The target is a pentapeptide repeat-containing protein from Barnesiella.

Target sequence: MKEDLKYKGVDFSDIESDREFYGCTFEECSFARVKLTNVLFSRCEFIRCDFSLCKIYGVSFQDVRFVGCKMLGVDFTGCKGLLSSFDFEKCLLQFSSFIGMKLKSCNFIDCNLEEADFTECNLAEANFDCAVLNRTVFFHTNLEQADFSTAIGYEIDPRHNSLRKA

Starting minibinder: GKYYSGILTERERQSAIAMSKLSPDDLEAFADVNPGFIRQYIIYMEKFLNQVSEDDKDYERVLKAYEIAKARLQ

Predicted complex (target, then binder):
């Protein structure tokens, strides 16, 4: 168990399974292509970290914030638990997957979500402020009251999505 | 379903371009980590290269990306 630590410039390529981090800050750290197995991040912040092509197996993100992270092709559907709660700001999330996830009120502020997949997500009240949504997949997605007012490139078929007050 | 040799749609064209904007290192890593996912985009890039003019501003970048991804899957 690691509490209230600050990591800067660390490569986590050999992180052990079942590690727990509480209130930690990760700055310019690499989790790229790492296999994360049963890791817990609680009240953590990731600043300019690289998660690209990270493999997630039973990872829990509880009250986690990603700022300026590179997260290409991450499959978040491997997250553990009912209430993974995370927010994204200025993240590169191209080709990522959130299929079937509960992301109510989640923030994707100033994120590049080109080619990302939100099939069967609950994104009610989600915030896509300044997001790039070109070819982002919304299929059987709840987008009620989601904010697209400053987003670009989205294409959302109301026959397959819930869009009330969006 | 790899039989489809139809006309390149605008969505497929833009998907090929999007993948081609990844750095060579990211393309190689993507092909190594998730080859099944990348095969879909290789199809988009093949259609692009067969149907889009060599004078198109994206042609050379798509060709390079295609060669990198395909080489990694062999």
């Amino acid at each position: 168990m690691k509490e209230d630590l600050k990591y800067k410039g660390v490569d986590f390529s050999d992180i052990e399974s079942d590690r727990e981090f509480y209130g930690c800050t990760f700055e310019e750290c690499s989790f790229a292509r790492v296999k994360l197995t049963n890791v817990l991040f609680s009240r953590c912040e990731f600043i300019r970290c690289d998660f690209s092509l990270c493999k997630i197996y039973g990872v829990s993100f509880q009250d986690v914030r990603f700022v300026g992270c590179k997260m290409l092709g991450v499959d978040f559907t491997g997250c553990k638990g009912l209430l993974s709660s995370f927010d994204f700001e200025k993240c590169l999330l191209q080709f990522s997957s959130f299929i079937g996830m509960k992301l109510k009120s989640c923030n994707f502020i100033d994120c590049n979500l080109e080619e990302a997949d939100f099939t069967e997500c609950n994104l009610a009240e989600a915030n896509f402020d300044c997001a790039v949504l070109n070819r982002t997949v919304f299929f059987h997605t709840n987008l009620e009251q989601a904010d697209f007012s400053t987003a670009i490139g989205y294409e959302i078929d109301p026959r397959h999505n819930s869009l009330r007050k969006a | 379903g790899k039989y489809y040799s139809g006309i390149l749609t605008e969505r497929e064209r833009q998907s090929a371009i999007a993948m081609s904007k990844l750095s060579p290192d990211d393309l190689e890593a993507f092909a190594d980590v998730n080859p099944g996912f990348i095969r879909q985009y290789i199809i988009y890039m093949e259609k692009f290269l067969n149907q889009v003019s060599e004078d198109d501003k994206d042609y050379e970048r798509v060709l390079k990306a295609y060669e990198i991804a395909k080489a990694r899957l062999q």

Every structure here, and every gain, loss or tie in binding, is a computational estimate rather than a measurement.

The first trial changes the binder's arginine 11 to asparagine, glutamine 14 to phenylalanine and tyrosine 41 to histidine. Arg11 and Gln14 rest against target Arg135, with Arg11 hydrogen-bonding to its backbone, while Tyr41 touches target Phe95 and hydrogen-bonds to Glu115. Do these substitutions compromise binding?

Prediction: Yes, they do. His41 keeps the hydrogen bond but loses Phe95, Phe14 still meets Arg135, and Asn11 only grazes the target. Shorter side chains at 11 and 41 may lack the reach. The starting design remains the template, the best design so far.

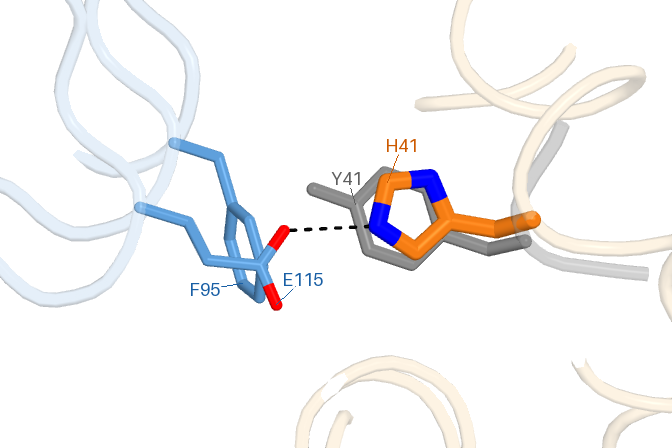
Tyrosine 41 to histidine, with the old side chain gray, the new one orange, and target Phe95 and Glu115 blue. Only one of the repeated predictions is pictured each time, with dashes for its possible hydrogen bonds; some don't hold up in repeat predictions, and the text doesn't count them.

Next come serine 15 to lysine and phenylalanine 30 to leucine. Ser15 hydrogen-bonds to target Glu115, and Phe30 covers target Leu53, Gly73 and Phe95. Would I regret ordering this pair?

Prediction: Probably; binding gets far worse. No reliable bound arrangement emerges, so there are no new contacts to inspect. Lysine may be too long for serine's place, despite the acidic partner.

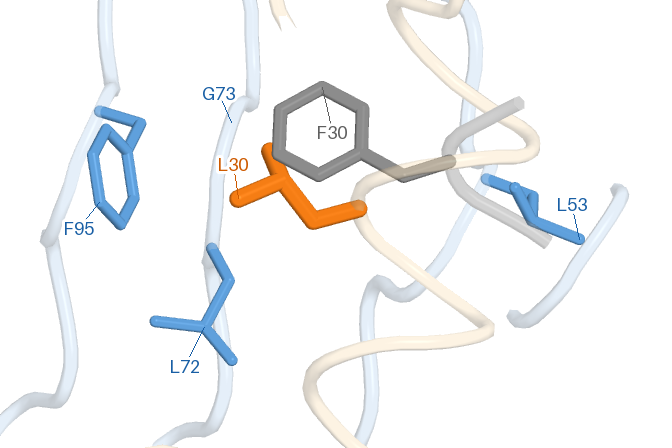
Phenylalanine 30 to leucine, near target Leu53, Leu72, Gly73 and Phe95.

In the binder's second helix, Ala29 leans on target Arg33, next to Phe30 on its hydrophobic patch. Will the target be held less tightly after changing alanine 29 to glycine and phenylalanine 30 to leucine?

Prediction: No, more tightly, and this becomes the template. Leu30 covers the same patch, while Gly29 only brushes the target. Binder Asp26 loses its salt bridge to target Lys70, but Arg11 gains one to target Glu155 and a hydrogen bond to the backbone of target Thr136, and Leu22 reaches target Leu72. The smaller pair may let the binder settle differently. Lys15 now looks the likelier culprit in the previous trial.

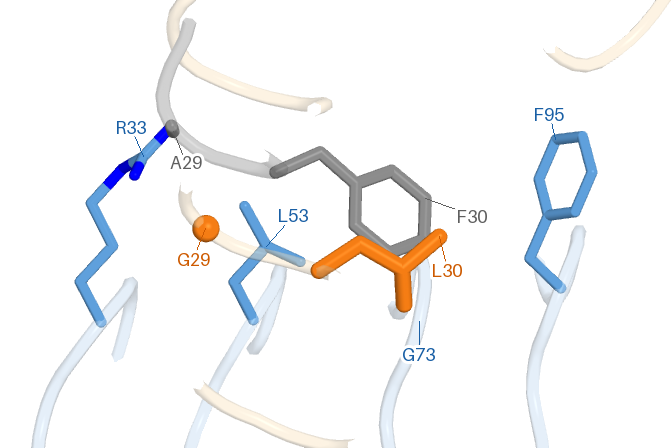
Phenylalanine 30 to leucine and alanine 29 to glycine, with target Arg33, Leu53, Gly73 and Phe95.

Binder Gln14 lies against target Arg135, and Leu30 against target Leu53, Gly73 and Phe95. Does changing glutamine 14 to threonine and leucine 30 to alanine weaken the interaction?

Prediction: Yes, severely. The binder can no longer be placed with confidence. Alanine is plausibly too small to cover the hydrophobic patch, though Thr14 may share the blame.

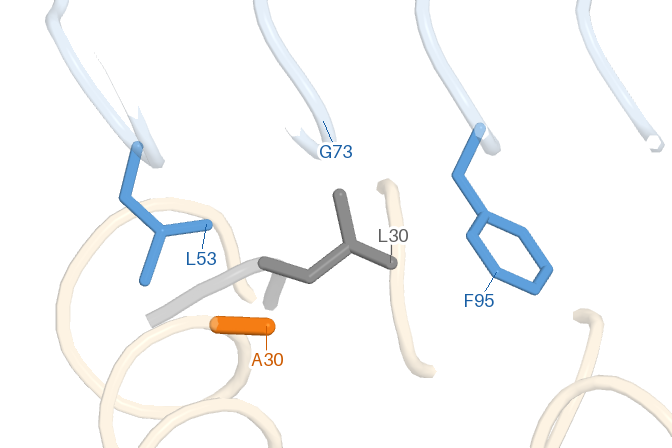
Leucine 30 to alanine, beside target Leu53, Gly73 and Phe95.

This trial changes arginine 11 to aspartate and glutamine 14 to tryptophan. Both old residues touch target Arg135, and Arg11 also has its backbone hydrogen bonds and salt bridge to target Glu155. Is binding compromised relative to the template?

Prediction: Yes, badly. Trp14 still lies on Arg135, but Asp11 loses the arginine's contacts and puts a negative charge near Glu155, probably turning attraction into repulsion.

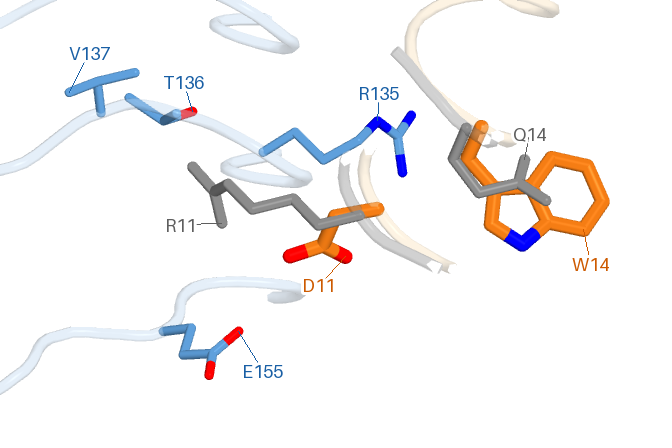
Arginine 11 to aspartate and glutamine 14 to tryptophan, with target Arg135, Thr136 and Glu155.

Now take alanine 18 to serine, phenylalanine 37 to leucine and tyrosine 59 to tryptophan. Ala18 touches target Glu115, Phe37 touches target Phe95, and Tyr59, in the fourth helix, has no lasting target contact. Would I regret this order?

Prediction: Probably; binding drops. Ser18 and Leu37 keep the same partners and Trp59 stays off the interface, but Arg11 loses its bond to target Thr136. Leucine may suit Phe95 less well than an aromatic ring does here.

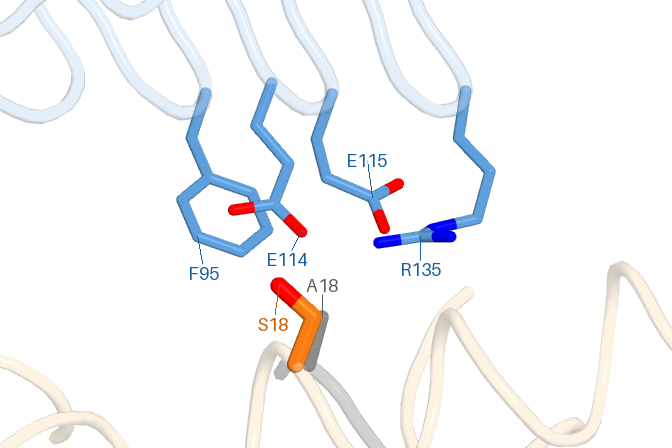
Alanine 18 to serine, near target Phe95, Glu114, Glu115 and Arg135.

Binder Arg11 holds target Arg135, Thr136 and Glu155, while Leu30 sits on the hydrophobic patch. Will the grip loosen after changing arginine 11 to methionine and leucine 30 to methionine?

Prediction: Yes, greatly. The binder sits differently, with Met30 still on the patch but Met11 against target Asp110, Cys111, Asn112 and Val132. Methionine cannot replace arginine's polar contacts, which may help position the first helix.

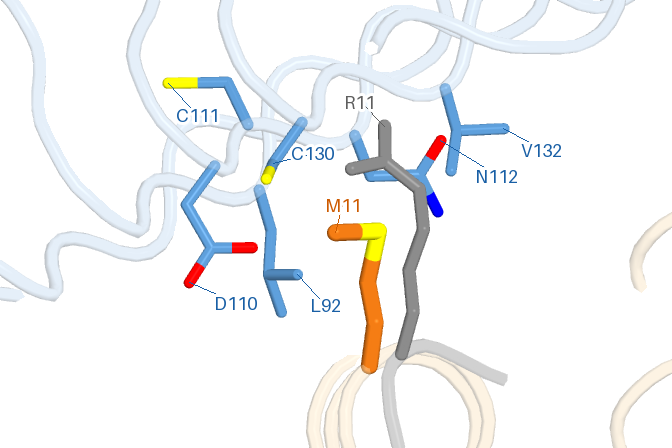
Arginine 11 to methionine, with the old binder laid onto the new pose, near target Asp110, Cys111, Asn112 and Val132.

Next, arginine 11 to aspartate is paired with alanine 18 to leucine. In the template, Arg11 bridges to target Glu155 and Ala18 rests on target Glu115. Does the interaction weaken?

Prediction: Yes, sharply. Leu18 adds contacts with target Phe95 and Glu114, but Asp11 again faces a like charge. Binder Leu30 also slips off target Phe95, and Val33 off target Leu53. Repulsion and crowding could both contribute.

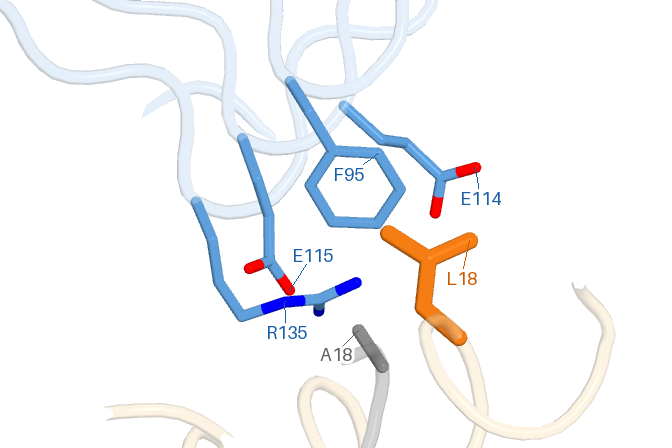
Alanine 18 to leucine, among target Phe95, Glu114, Glu115 and Arg135.

Binder Gln14 presses on target Arg135, whereas Asp32 only skims target Lys55. Does changing glutamine 14 to glycine and aspartate 32 to asparagine compromise binding?

Prediction: Yes, by a wide margin. Gly14 hardly reaches the target and Asn32 has no stable partner. Binder Arg11 loses target Thr136, and Leu30 loses target Phe95. Glycine removes side-chain packing and may also destabilize the first helix.

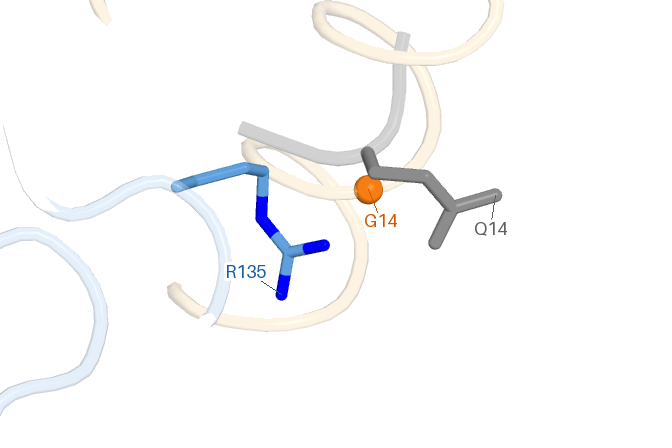
Glutamine 14 to glycine, beside target Arg135.

Alanine 18 to serine and phenylalanine 37 to leucine return, now with alanine 71 to lysine. Ala18 and Phe37 touch target Glu115 and Phe95 respectively, and Ala71 is off the interface. Would I be sorry to have ordered this one?

Prediction: Probably; binding is weaker. Ser18 now hydrogen-bonds to target Glu115 and Arg135, Leu37 still meets Phe95, and Lys71 finds no partner. Arg11 again loses target Thr136. Two similar results implicate the shared pair, without separating its members.

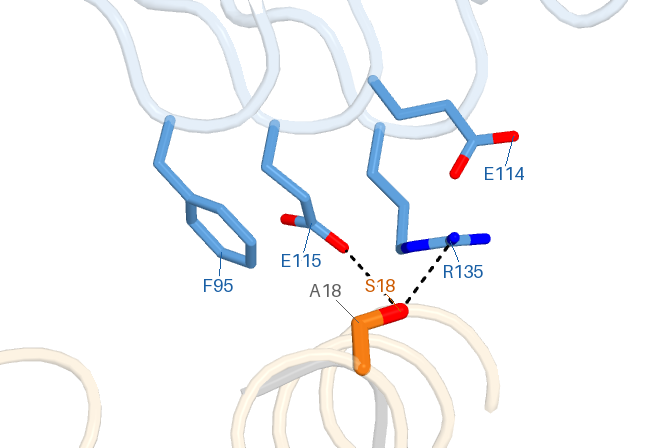
Alanine 18 to serine, with target Phe95, Glu114, Glu115 and Arg135.

Neither Gln40, in the binder's third helix, nor Asp55, in a loop, consistently touches the target. Will binding be less tight after changing glutamine 40 to arginine and aspartate 55 to serine?

Prediction: No, tighter, and both substitutions join the template. Arg40 forms a salt bridge with target Asp117, while Ser55 stays out of contact. The bridge is the likeliest explanation, although neither change is tested alone.

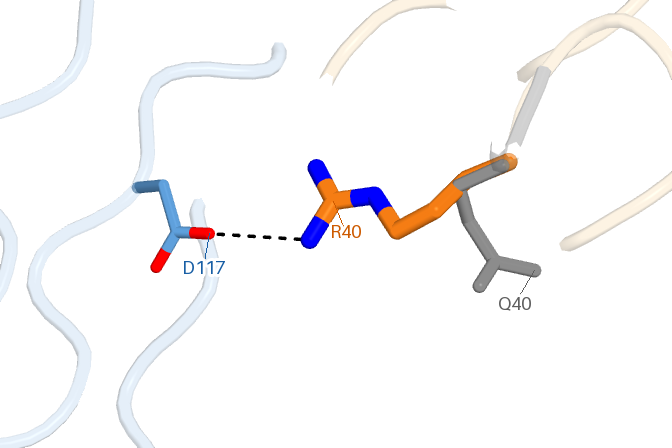
Glutamine 40 to arginine, beside target Asp117.

The backbone of binder Asp25 hydrogen-bonds to target Arg33, and loop residue Asn34 hydrogen-bonds to target Asp75. Does changing aspartate 25 to glutamine and asparagine 34 to lysine weaken the interaction?

Prediction: Yes, drastically. Gln25 keeps its backbone bond, but Lys34 bonds to the backbone of target Gly73 and Phe95 instead of pairing with Asp75. Binder Leu30 loses both Gly73 and Phe95, suggesting that the lysine intrudes on its patch.

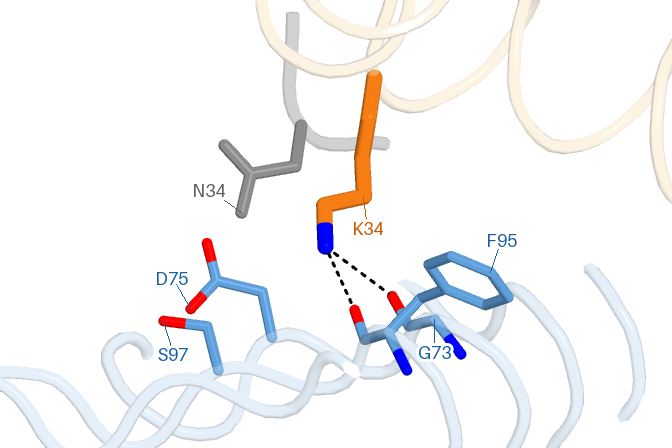
Asparagine 34 to lysine, with target Gly73, Asp75, Phe95 and Ser97.

The next trial changes isoleucine 38 to valine, glutamate 54 to lysine and tyrosine 59 to tryptophan. None of the old residues has a persistent target contact. Is binding compromised?

Prediction: No, it improves, and all three enter the template. The new residues also stay off the target, so the contacts do not explain the gain.

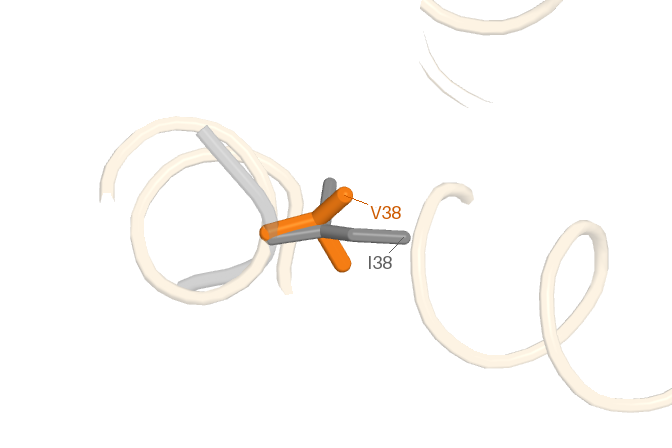
Isoleucine 38 to valine, with no target residue close enough to draw.

Binder Phe37 rests on target Phe95, and Arg40 pairs with target Asp117. Would I regret ordering phenylalanine 37 to tyrosine with arginine 40 to glutamate?

Prediction: Probably; binding is much worse. Tyr37 keeps Phe95 and adds a hydrogen bond to the backbone of target Glu115, but Glu40 has no steady partner. Losing the salt bridge likely outweighs anything the hydroxyl offers.

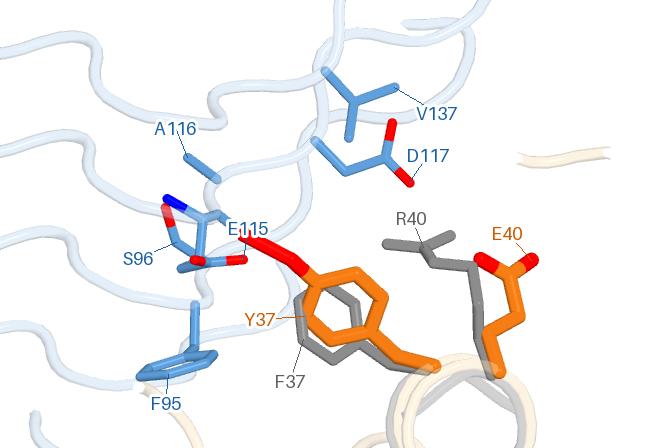
Phenylalanine 37 to tyrosine and arginine 40 to glutamate, near target Phe95, Glu115 and Asp117.

Binder Asp25 meets target Arg33 through a backbone hydrogen bond, while Asp26 forms a salt bridge with that arginine and touches target Leu53 and Leu72. Will the hold loosen after changing aspartate 25 to glutamate and aspartate 26 to glutamate?

Prediction: No, it is about equally tight, and the template stands. Glu26 keeps only Leu72, while Glu25 retains its bond and adds packing against Arg33, perhaps offsetting the loss.

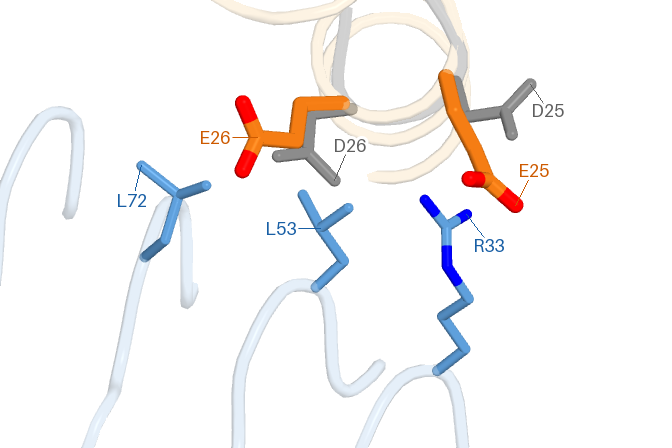
Aspartates 25 and 26 to glutamate, with target Arg33, Leu53 and Leu72.

Now aspartate 26 to glutamate comes with asparagine 34 to threonine and arginine 40 to lysine. Asp26 and Arg40 bridge to target Arg33 and Asp117 respectively, and in this template Asn34 only grazes target Asp75 and Ser97. Does the interaction weaken?

Prediction: Yes, it does. Thr34 settles against Asp75, but Glu26 again keeps only target Leu72, and Lys40 scarcely reaches Asp117. Losing both bridges may be the cause, with lysine apparently too short to stand in for arginine.

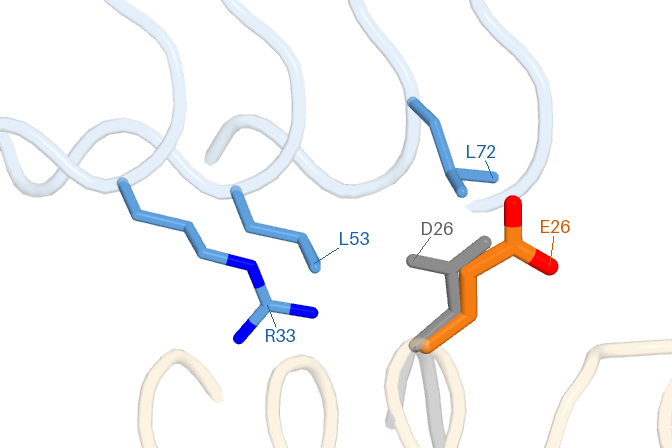
Aspartate 26 to glutamate, beside target Arg33, Leu53 and Leu72.

The best design overall carries Gly29, Leu30, Val38, Arg40, Lys54, Ser55 and Trp59. It is predicted to bind far better than the start, with a confidently modelled interface.

Final sequence: GKYYSGILTERERQSAIAMSKLSPDDLEGLADVNPGFVRRYIIYMEKFLNQVSKSDKDWERVLKAYEIAKARLQ

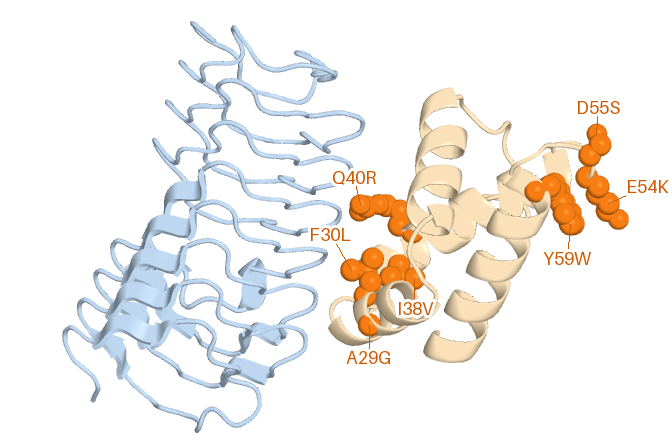
The final complex, with the target pale blue, the binder pale orange, and side chains that differ from the start as orange spheres.

So what does this target want? The predictions favor hydrophobic cover for target Phe95, Leu53 and Leu72, supplied by binder Met19, Leu22, Leu30, Val33, Phe37 and Tyr41. Around that core they favor arginine at 11 for target Glu155 and the nearby backbone, and arginine at 40 for target Asp117. Binder Ser15 and Tyr41 offer hydroxyls to target Glu115, with a small Ala18 alongside, and Gln14 rests on target Arg135. Binder Asp26 pairs with target Arg33, though that bridge appears more negotiable.

Because the substitutions come in groups, the warnings are inferences. The predictions argue against replacing either arginine, especially with an acid, putting lysine at 15 or 34, and shrinking position 14 to glycine or position 30 to alanine. An extra hydrogen bond is no guarantee of better predicted binding when existing contacts give way.